Researcher: The target is NrdI, a flavoprotein associated with ribonucleotide reductase. What is the site like?

Modeller: It combines loops bearing small polar residues, glycines and exposed aromatic rings with a helical patch of hydrophobic and basic side chains. None of these binders has been made or tested, so all structures and outcomes are predictions.

Researcher: The target sequence is: MGLIVYYSSRSENTHRFLLKLERRLFRLPLGAEEDVPQVSEPYVLVTPTYGGGGTKGAVPKPVIRFLNEPSNRNLIRGVIAAGNTNFGAAFASAGDIVSRKCAVPFLYRFELLGTEEDVANVKHGLERFWTR

The starting minibinder, 82 residues long, is: NSSEVENSYFDYDDELFDILEIVDDVGDFVDNGEREKAFELLLETIRADPDLFEKVVSLGKELSSVYAGAFDELAERARREN

Structure prediction before any mutation:
């Protein structure tokens, strides 16, 4: 059963989604003063998308700082992203950016808090992803 | 130039990130029916950094017509209570 590394801001939308999965989670720290954590095992990244997916602001800073460490970047195996189309058209584009830069599959995308269907799809998809 | 990670794999704009995270949190709180939390965040922002506050309100309204009214209302409250 693989690790999920994720970022969730003060709204905790992403955090609340991931608690429903009942999987091993590692939450990235909020604060800029925190050292960048390091992981020692393969993981799937889950990230929100900011600014409706605009180019420079789409991927949260803590995610960028985490992936800028080569040891962390070498262990990413896939990405899941949330979006908010009320801020624009680029649905969950943080996932596209990470998938392209890190050469990993963009496994799933969902809107806001996600639906019960999204939770079920991510659970099933992660089970299949890690057992392949 | 922003405070960027030197010669990094991903580049980022530190100020834009600060603005967008607050913008998106306000939107999320409004969507969740947690409008008082959105207000508290904007009040905290203006008290700490009035320039950042104005950039947040401006960009939030520019990015989304759905949230523009909430940004106007909550910003006016925050200015009054600041």

Each round is compared with the best design so far, the reference. The first combines D14W, E21W and Y67S. In binder helix 1, D14 forms a salt bridge with target K61, and E21 hydrogen-bonds to target Y7 and Y50. In helix 4, Y67 hydrogen-bonds to target N84 and N86. What happens?

Modeller: The calculation strongly disfavors the combination. No reliable binding arrangement emerges, so the new contacts are unknown. Losing several polar anchors together is a plausible cause.

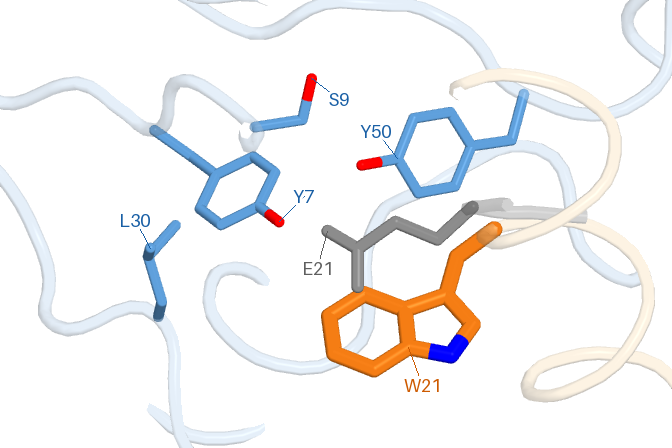
Binder E21W near target Y7, S9 and Y50, with the old side chain gray, the new one orange and target residues blue. Dashes in these pictures mark polar contacts in a single prediction; the text counts only contacts that most of the models share.

Researcher: What about E21I with Y67R, replacing those same hydrogen-bonding residues?

Modeller: The pair underperforms badly in silico. I21 only grazes target L30, and R67 hardly reaches target N84. The missing hydrogen bonds probably matter, though I can't divide the cost between the positions.

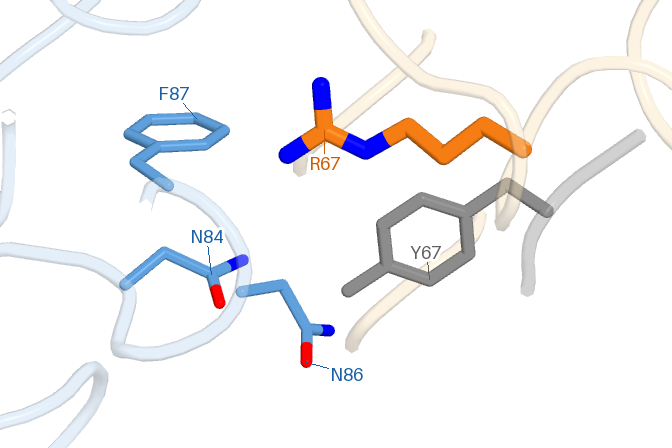
Binder Y67R beside target N84, N86 and F87.

Researcher: Round three is Y9Q, in the binder's opening loop. The tyrosine rests against target R73 and K101, and its backbone hydrogen-bonds to N68 and K101.

Modeller: This is favored by the calculation and becomes the reference. Q9 hydrogen-bonds to both the side chain and backbone of target N68 and keeps the backbone bond to K101. Binder S8 and F10 gain contacts with target R73, so the benefit may come from how the whole loop settles.

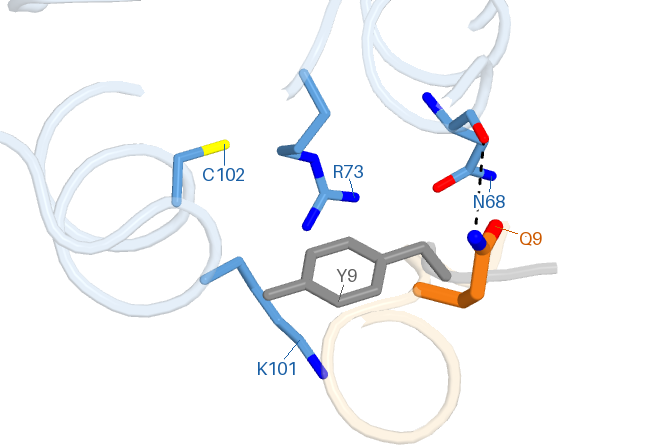
Binder Y9Q among target N68, R73, K101 and C102.

Researcher: And S8G next door? The serine bonds to the backbone of target K101, while its own backbone bonds to target R73.

Modeller: The prediction is essentially unchanged, and the reference stays. Glycine retains only the R73 bond, suggesting that the serine hydroxyl is dispensable.

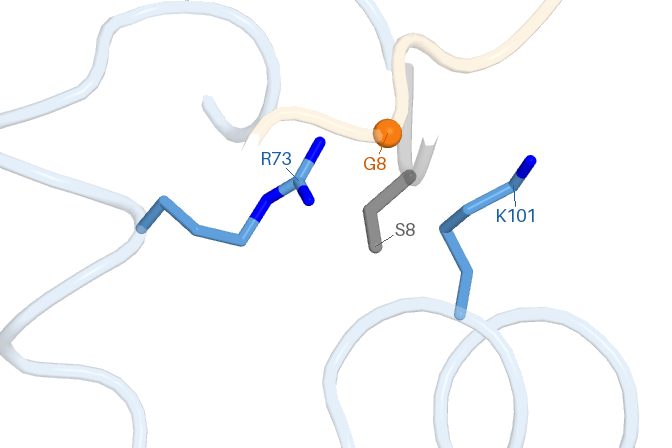
Binder S8G near target R73 and K101.

Researcher: Next come Y12I, D14E and D24K. Loop residue Y12 lies against target K61, I64 and R65, D14 pairs with K61, and D24 in helix 1 touches target Y50.

Modeller: Together they underperform in silico. I12 loses R65, E14 keeps the salt bridge, and K24 touches target P48 and Y50. Binder D11 and D13 also let go of target K56. A looser opening loop could be responsible, but no change is isolated.

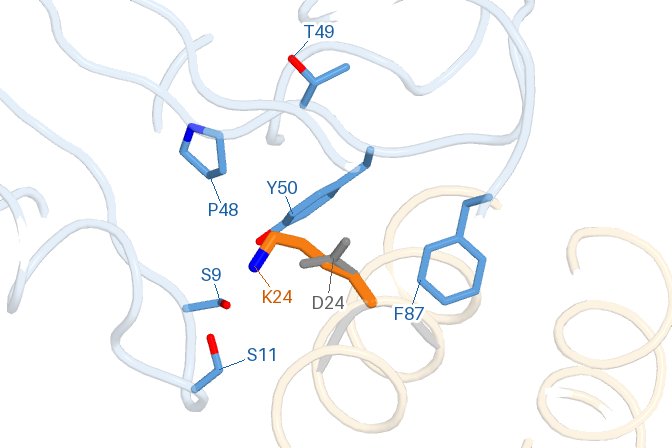
Binder D24K near target P48, T49, Y50 and F87.

Researcher: Round six combines E4I, V23I and D24H. Loop residue E4 has no lasting contact, while V23 and D24 lean on target F87 and Y50, respectively.

Modeller: This set outperforms the reference in silico, and all three changes carry forward. I4 stays unengaged and I23 still meets F87. H24 touches both target rings and hydrogen-bonds to the backbone of target G51. Fuller packing around the rings may explain the gain, which comes even though binder D11 and D13 again release target K56.

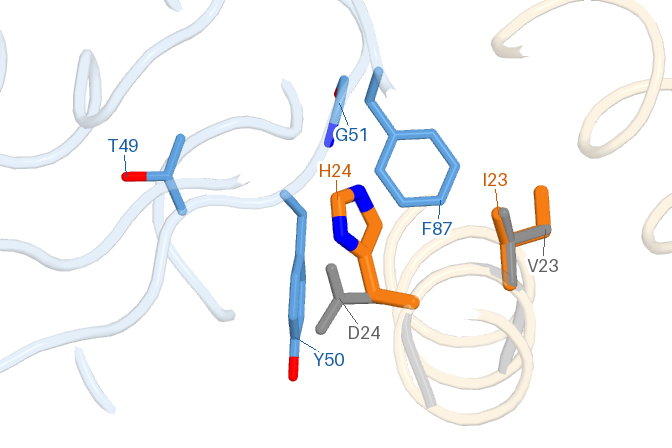
Binder D24H and V23I beside target Y50, G51 and F87.

Researcher: How about D28Y and V66H? D28 in helix 1 hydrogen-bonds to target S11 and N13, and V66 in helix 4 touches target N86.

Modeller: They come out about level with the reference and aren't kept. Y28 loses the hydrogen bonds but extends its packing to target N84 and L112, while H66 still meets N86. Added surface contact may offset the lost bonds.

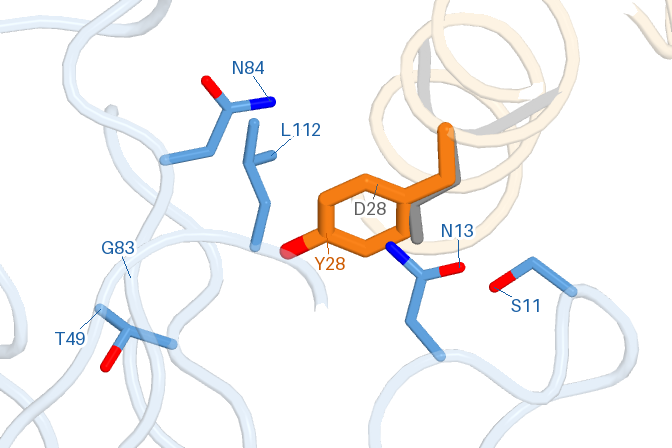
Binder D28Y among target S11, N13, N84 and L112.

Researcher: Round eight is F10V. This loop phenylalanine nestles among target residues including I64, L67, I97 and V98.

Modeller: The calculation disfavors it. Valine makes no persistent contact, probably because it is too short to reach into that hydrophobic patch.

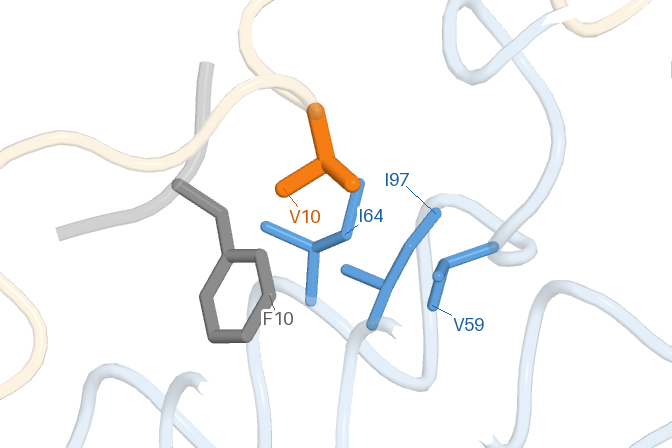
Binder F10V near target V59, I64 and I97, with the old binder overlaid on the new pose.

Researcher: What does Y12I do alone, given the tyrosine's contacts with target K61, I64 and R65?

Modeller: It underperforms in silico. Isoleucine keeps K61 and I64 but again misses R65. The broad ring seems better able to span these side chains, which may account for part of round five's loss.

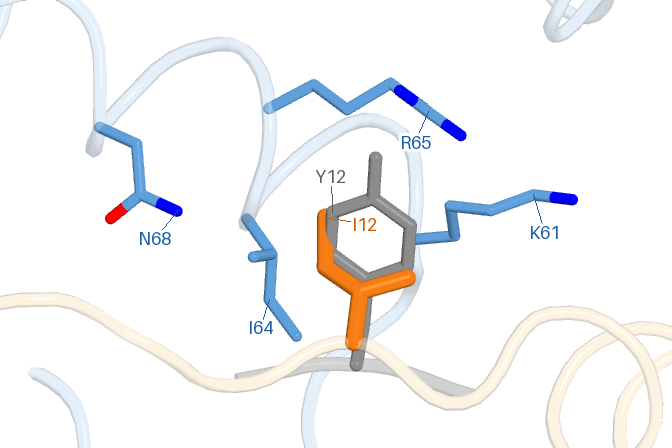
Binder Y12I beside target K61, I64 and R65.

Researcher: Round ten pairs Q9F with F17A. Q9 now rests on target N68 and keeps its backbone bond to K101. F17 in helix 1 contacts target Y50, P60, K61 and P62.

Modeller: The pair is favored by the calculation and becomes the reference. F9 keeps the backbone bond and lies against target L67, R73, K101 and C102, while binder F10 shifts toward target V59. A17 only brushes target K61, which gains a salt bridge with binder D18. Two adjacent phenylalanines may cover the hydrophobic patch better, but neither change can be credited alone.

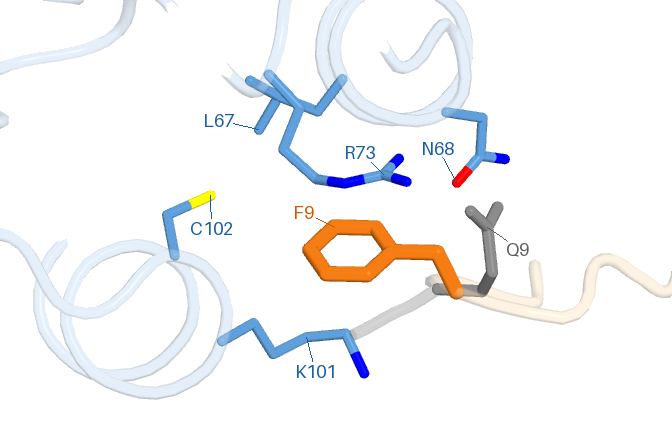
Binder Q9F among target L67, R73, K101 and C102.

Researcher: Then L16D and F29Y, both in helix 1? L16 touches target K56, and F29 lies over target R10 and S11.

Modeller: They are heavily disfavored by the calculation. D16 gains a salt bridge to K56 and Y29 a hydrogen bond to the R10 backbone, so the local contacts don't explain it. Stripping water from the new polar groups may be costly, and binder F9 also loses target L67 and C102.

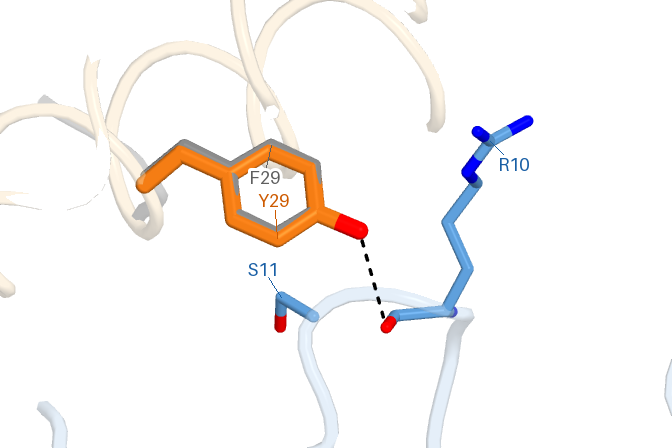
Binder F29Y beside target R10 and S11.

Researcher: Round twelve brings I23L, H24N and G27A. I23 and H24 both touch target F87, H24 also engages target Y50 and G51, and G27, further along helix 1, has no stable partner.

Modeller: The trio underperforms in silico. L23 and N24 keep the same partners and A27 reaches F87, but binder L16 and L20 lose target K56 and G51, respectively. The helix may sit less snugly, though the cause is unclear.

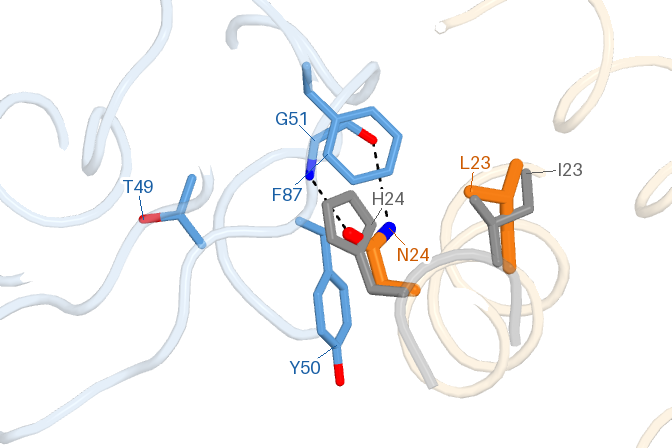
Binder H24N and I23L near target Y50, G51 and F87.

Researcher: What of L41A and S64A? L41 in helix 2 touches target R10. Loop residue S64 bonds to the backbone of target N86 and touches F87.

Modeller: The calculation shows no real preference, so the reference stands. A41 loses its contact and A64 keeps only F87, which suggests that the lost interactions are peripheral.

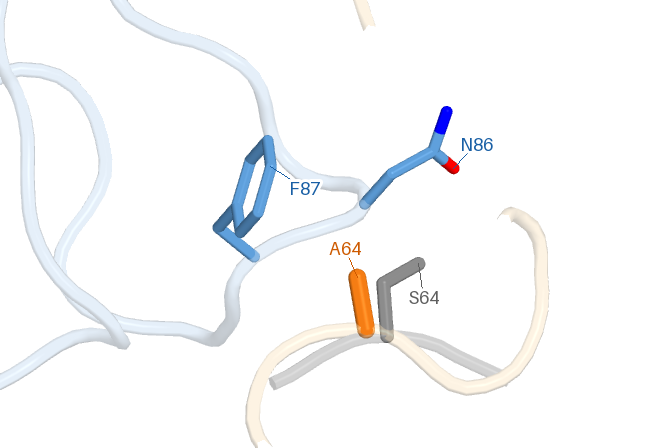
Binder S64A beside target N86 and F87.

Researcher: Round fourteen is D25H. This helix 1 aspartate hydrogen-bonds to target S9 and the S11 backbone, alongside R10.

Modeller: It underperforms by a wide margin in silico. Histidine touches S9 and R10 and bonds to the R10 backbone, but both original bonds disappear. A compact carboxylate probably suits this loop's hydrogen-bond donors much better.

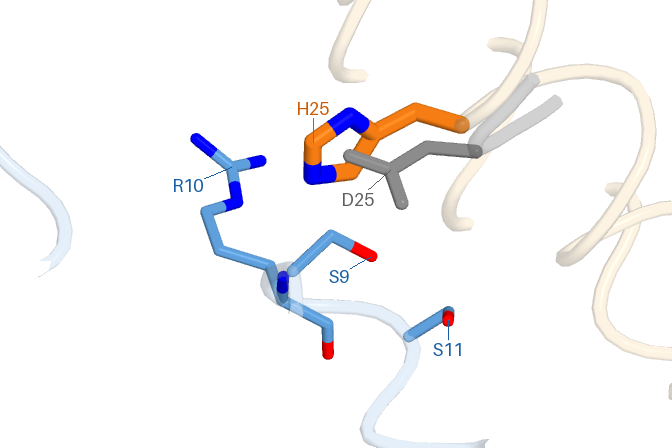
Binder D25H against target S9, R10 and S11.

Researcher: And D14L, D18P and E21D together? Both aspartates form salt bridges with target K61, while E21 bonds to target Y7 and touches S9 and Y50.

Modeller: The calculation strongly disfavors them. Both salt bridges vanish, and the shorter D21 bonds to Y50 but misses Y7. Proline may also distort helix 1, so several causes are possible.

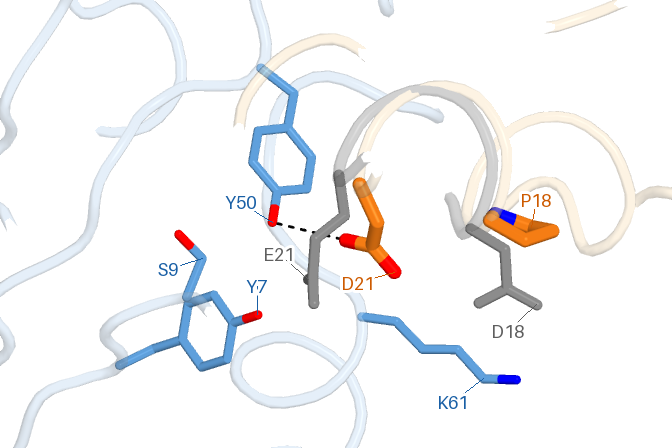
Binder E21D and D18P near target Y7, S9, Y50 and K61.

Researcher: Round sixteen has L16Q, G27M and G60Y. L16 rests on target K56, while neither G27 nor G60, in helix 3, steadily touches the target.

Modeller: This design falls far below the reference in silico. Q16 scarcely meets K56, Y60 finds no target partner, and M27 reaches target F87 as binder I23 loses it. Bulky replacements for glycine may crowd the interface or the binder's own fold.

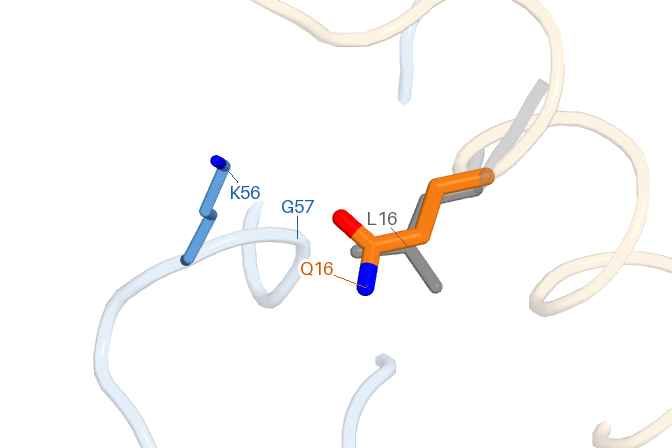
Binder L16Q near target K56 and G57.

Researcher: What about E44Q in helix 2, where the glutamate forms a salt bridge with target R10?

Modeller: It is roughly neutral in the calculation and isn't kept. Q44 disengages, but binder D25 forms its own salt bridge with R10, perhaps compensating.

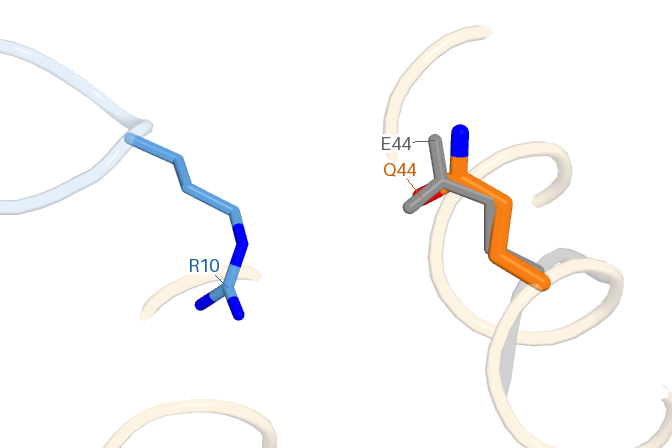
Binder E44Q near target R10.

Researcher: Round eighteen combines S3E in the opening loop, G27A in helix 1 and A48S in helix 2. None of the old residues has a lasting target contact.

Modeller: The set is disfavored by the calculation. Of the new residues, only A27 meets the target, at F87, and binder F9 loses target L67 and C102. Every design that enlarges G27 underperforms, hinting at limited room, although other changes always accompany it.

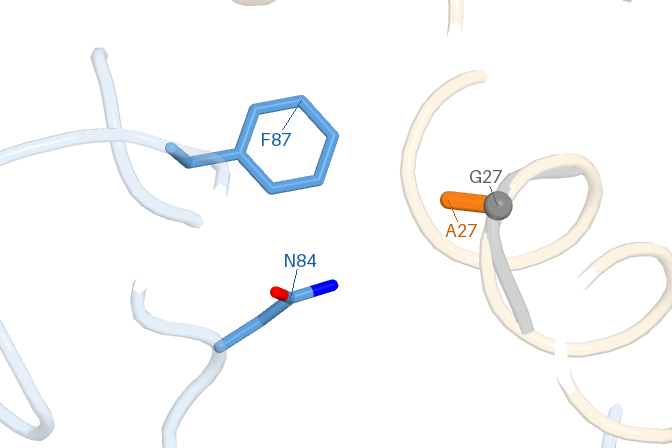
Binder G27A beside target N84 and F87.

Researcher: Which design is best overall?

Modeller: The one from round ten, carrying E4I, Y9F, F17A, V23I and D24H. It far outperforms the start in silico, with a confidently predicted interface. Its sequence is: NSSIVENSFFDYDDELADILEIIHDVGDFVDNGEREKAFELLLETIRADPDLFEKVVSLGKELSSVYAGAFDELAERARREN

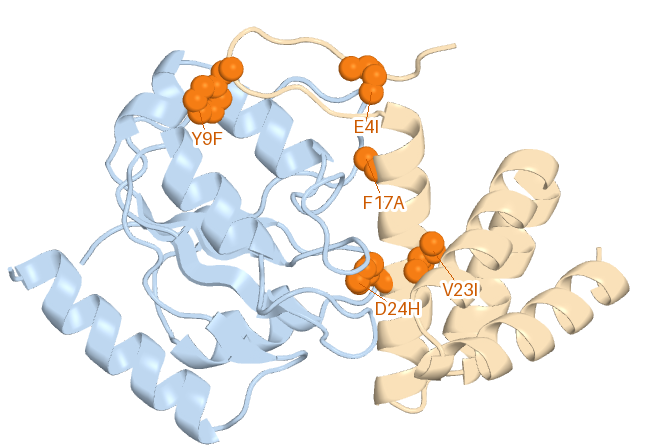
The final complex, with the target pale blue, the binder pale orange and side chains that differ from the start as orange spheres.

Researcher: So what does this target want from a binder?

Modeller: The predictions favor aromatic rings at binder positions 10 and 12, against the helical patch around target I64, and aspartate at 25 for the target's S9 to S11 loop. Single changes support all three. At binder position 9, glutamine is favored over tyrosine, and phenylalanine does better still when paired with A17.

Grouped changes point more tentatively to keeping binder I23 and H24 against target F87, binder E21 and Y67 as hydrogen-bonding anchors, acids near target K61, and leucine beside target K56. Binder positions 8, 28, 41, 44, 64 and 66 tolerate the replacements tried. The predictions argue against shrinking the rings at 10 and 12 or replacing D25 with histidine, and less firmly against enlarging G27, making L16 polar or putting proline in helix 1.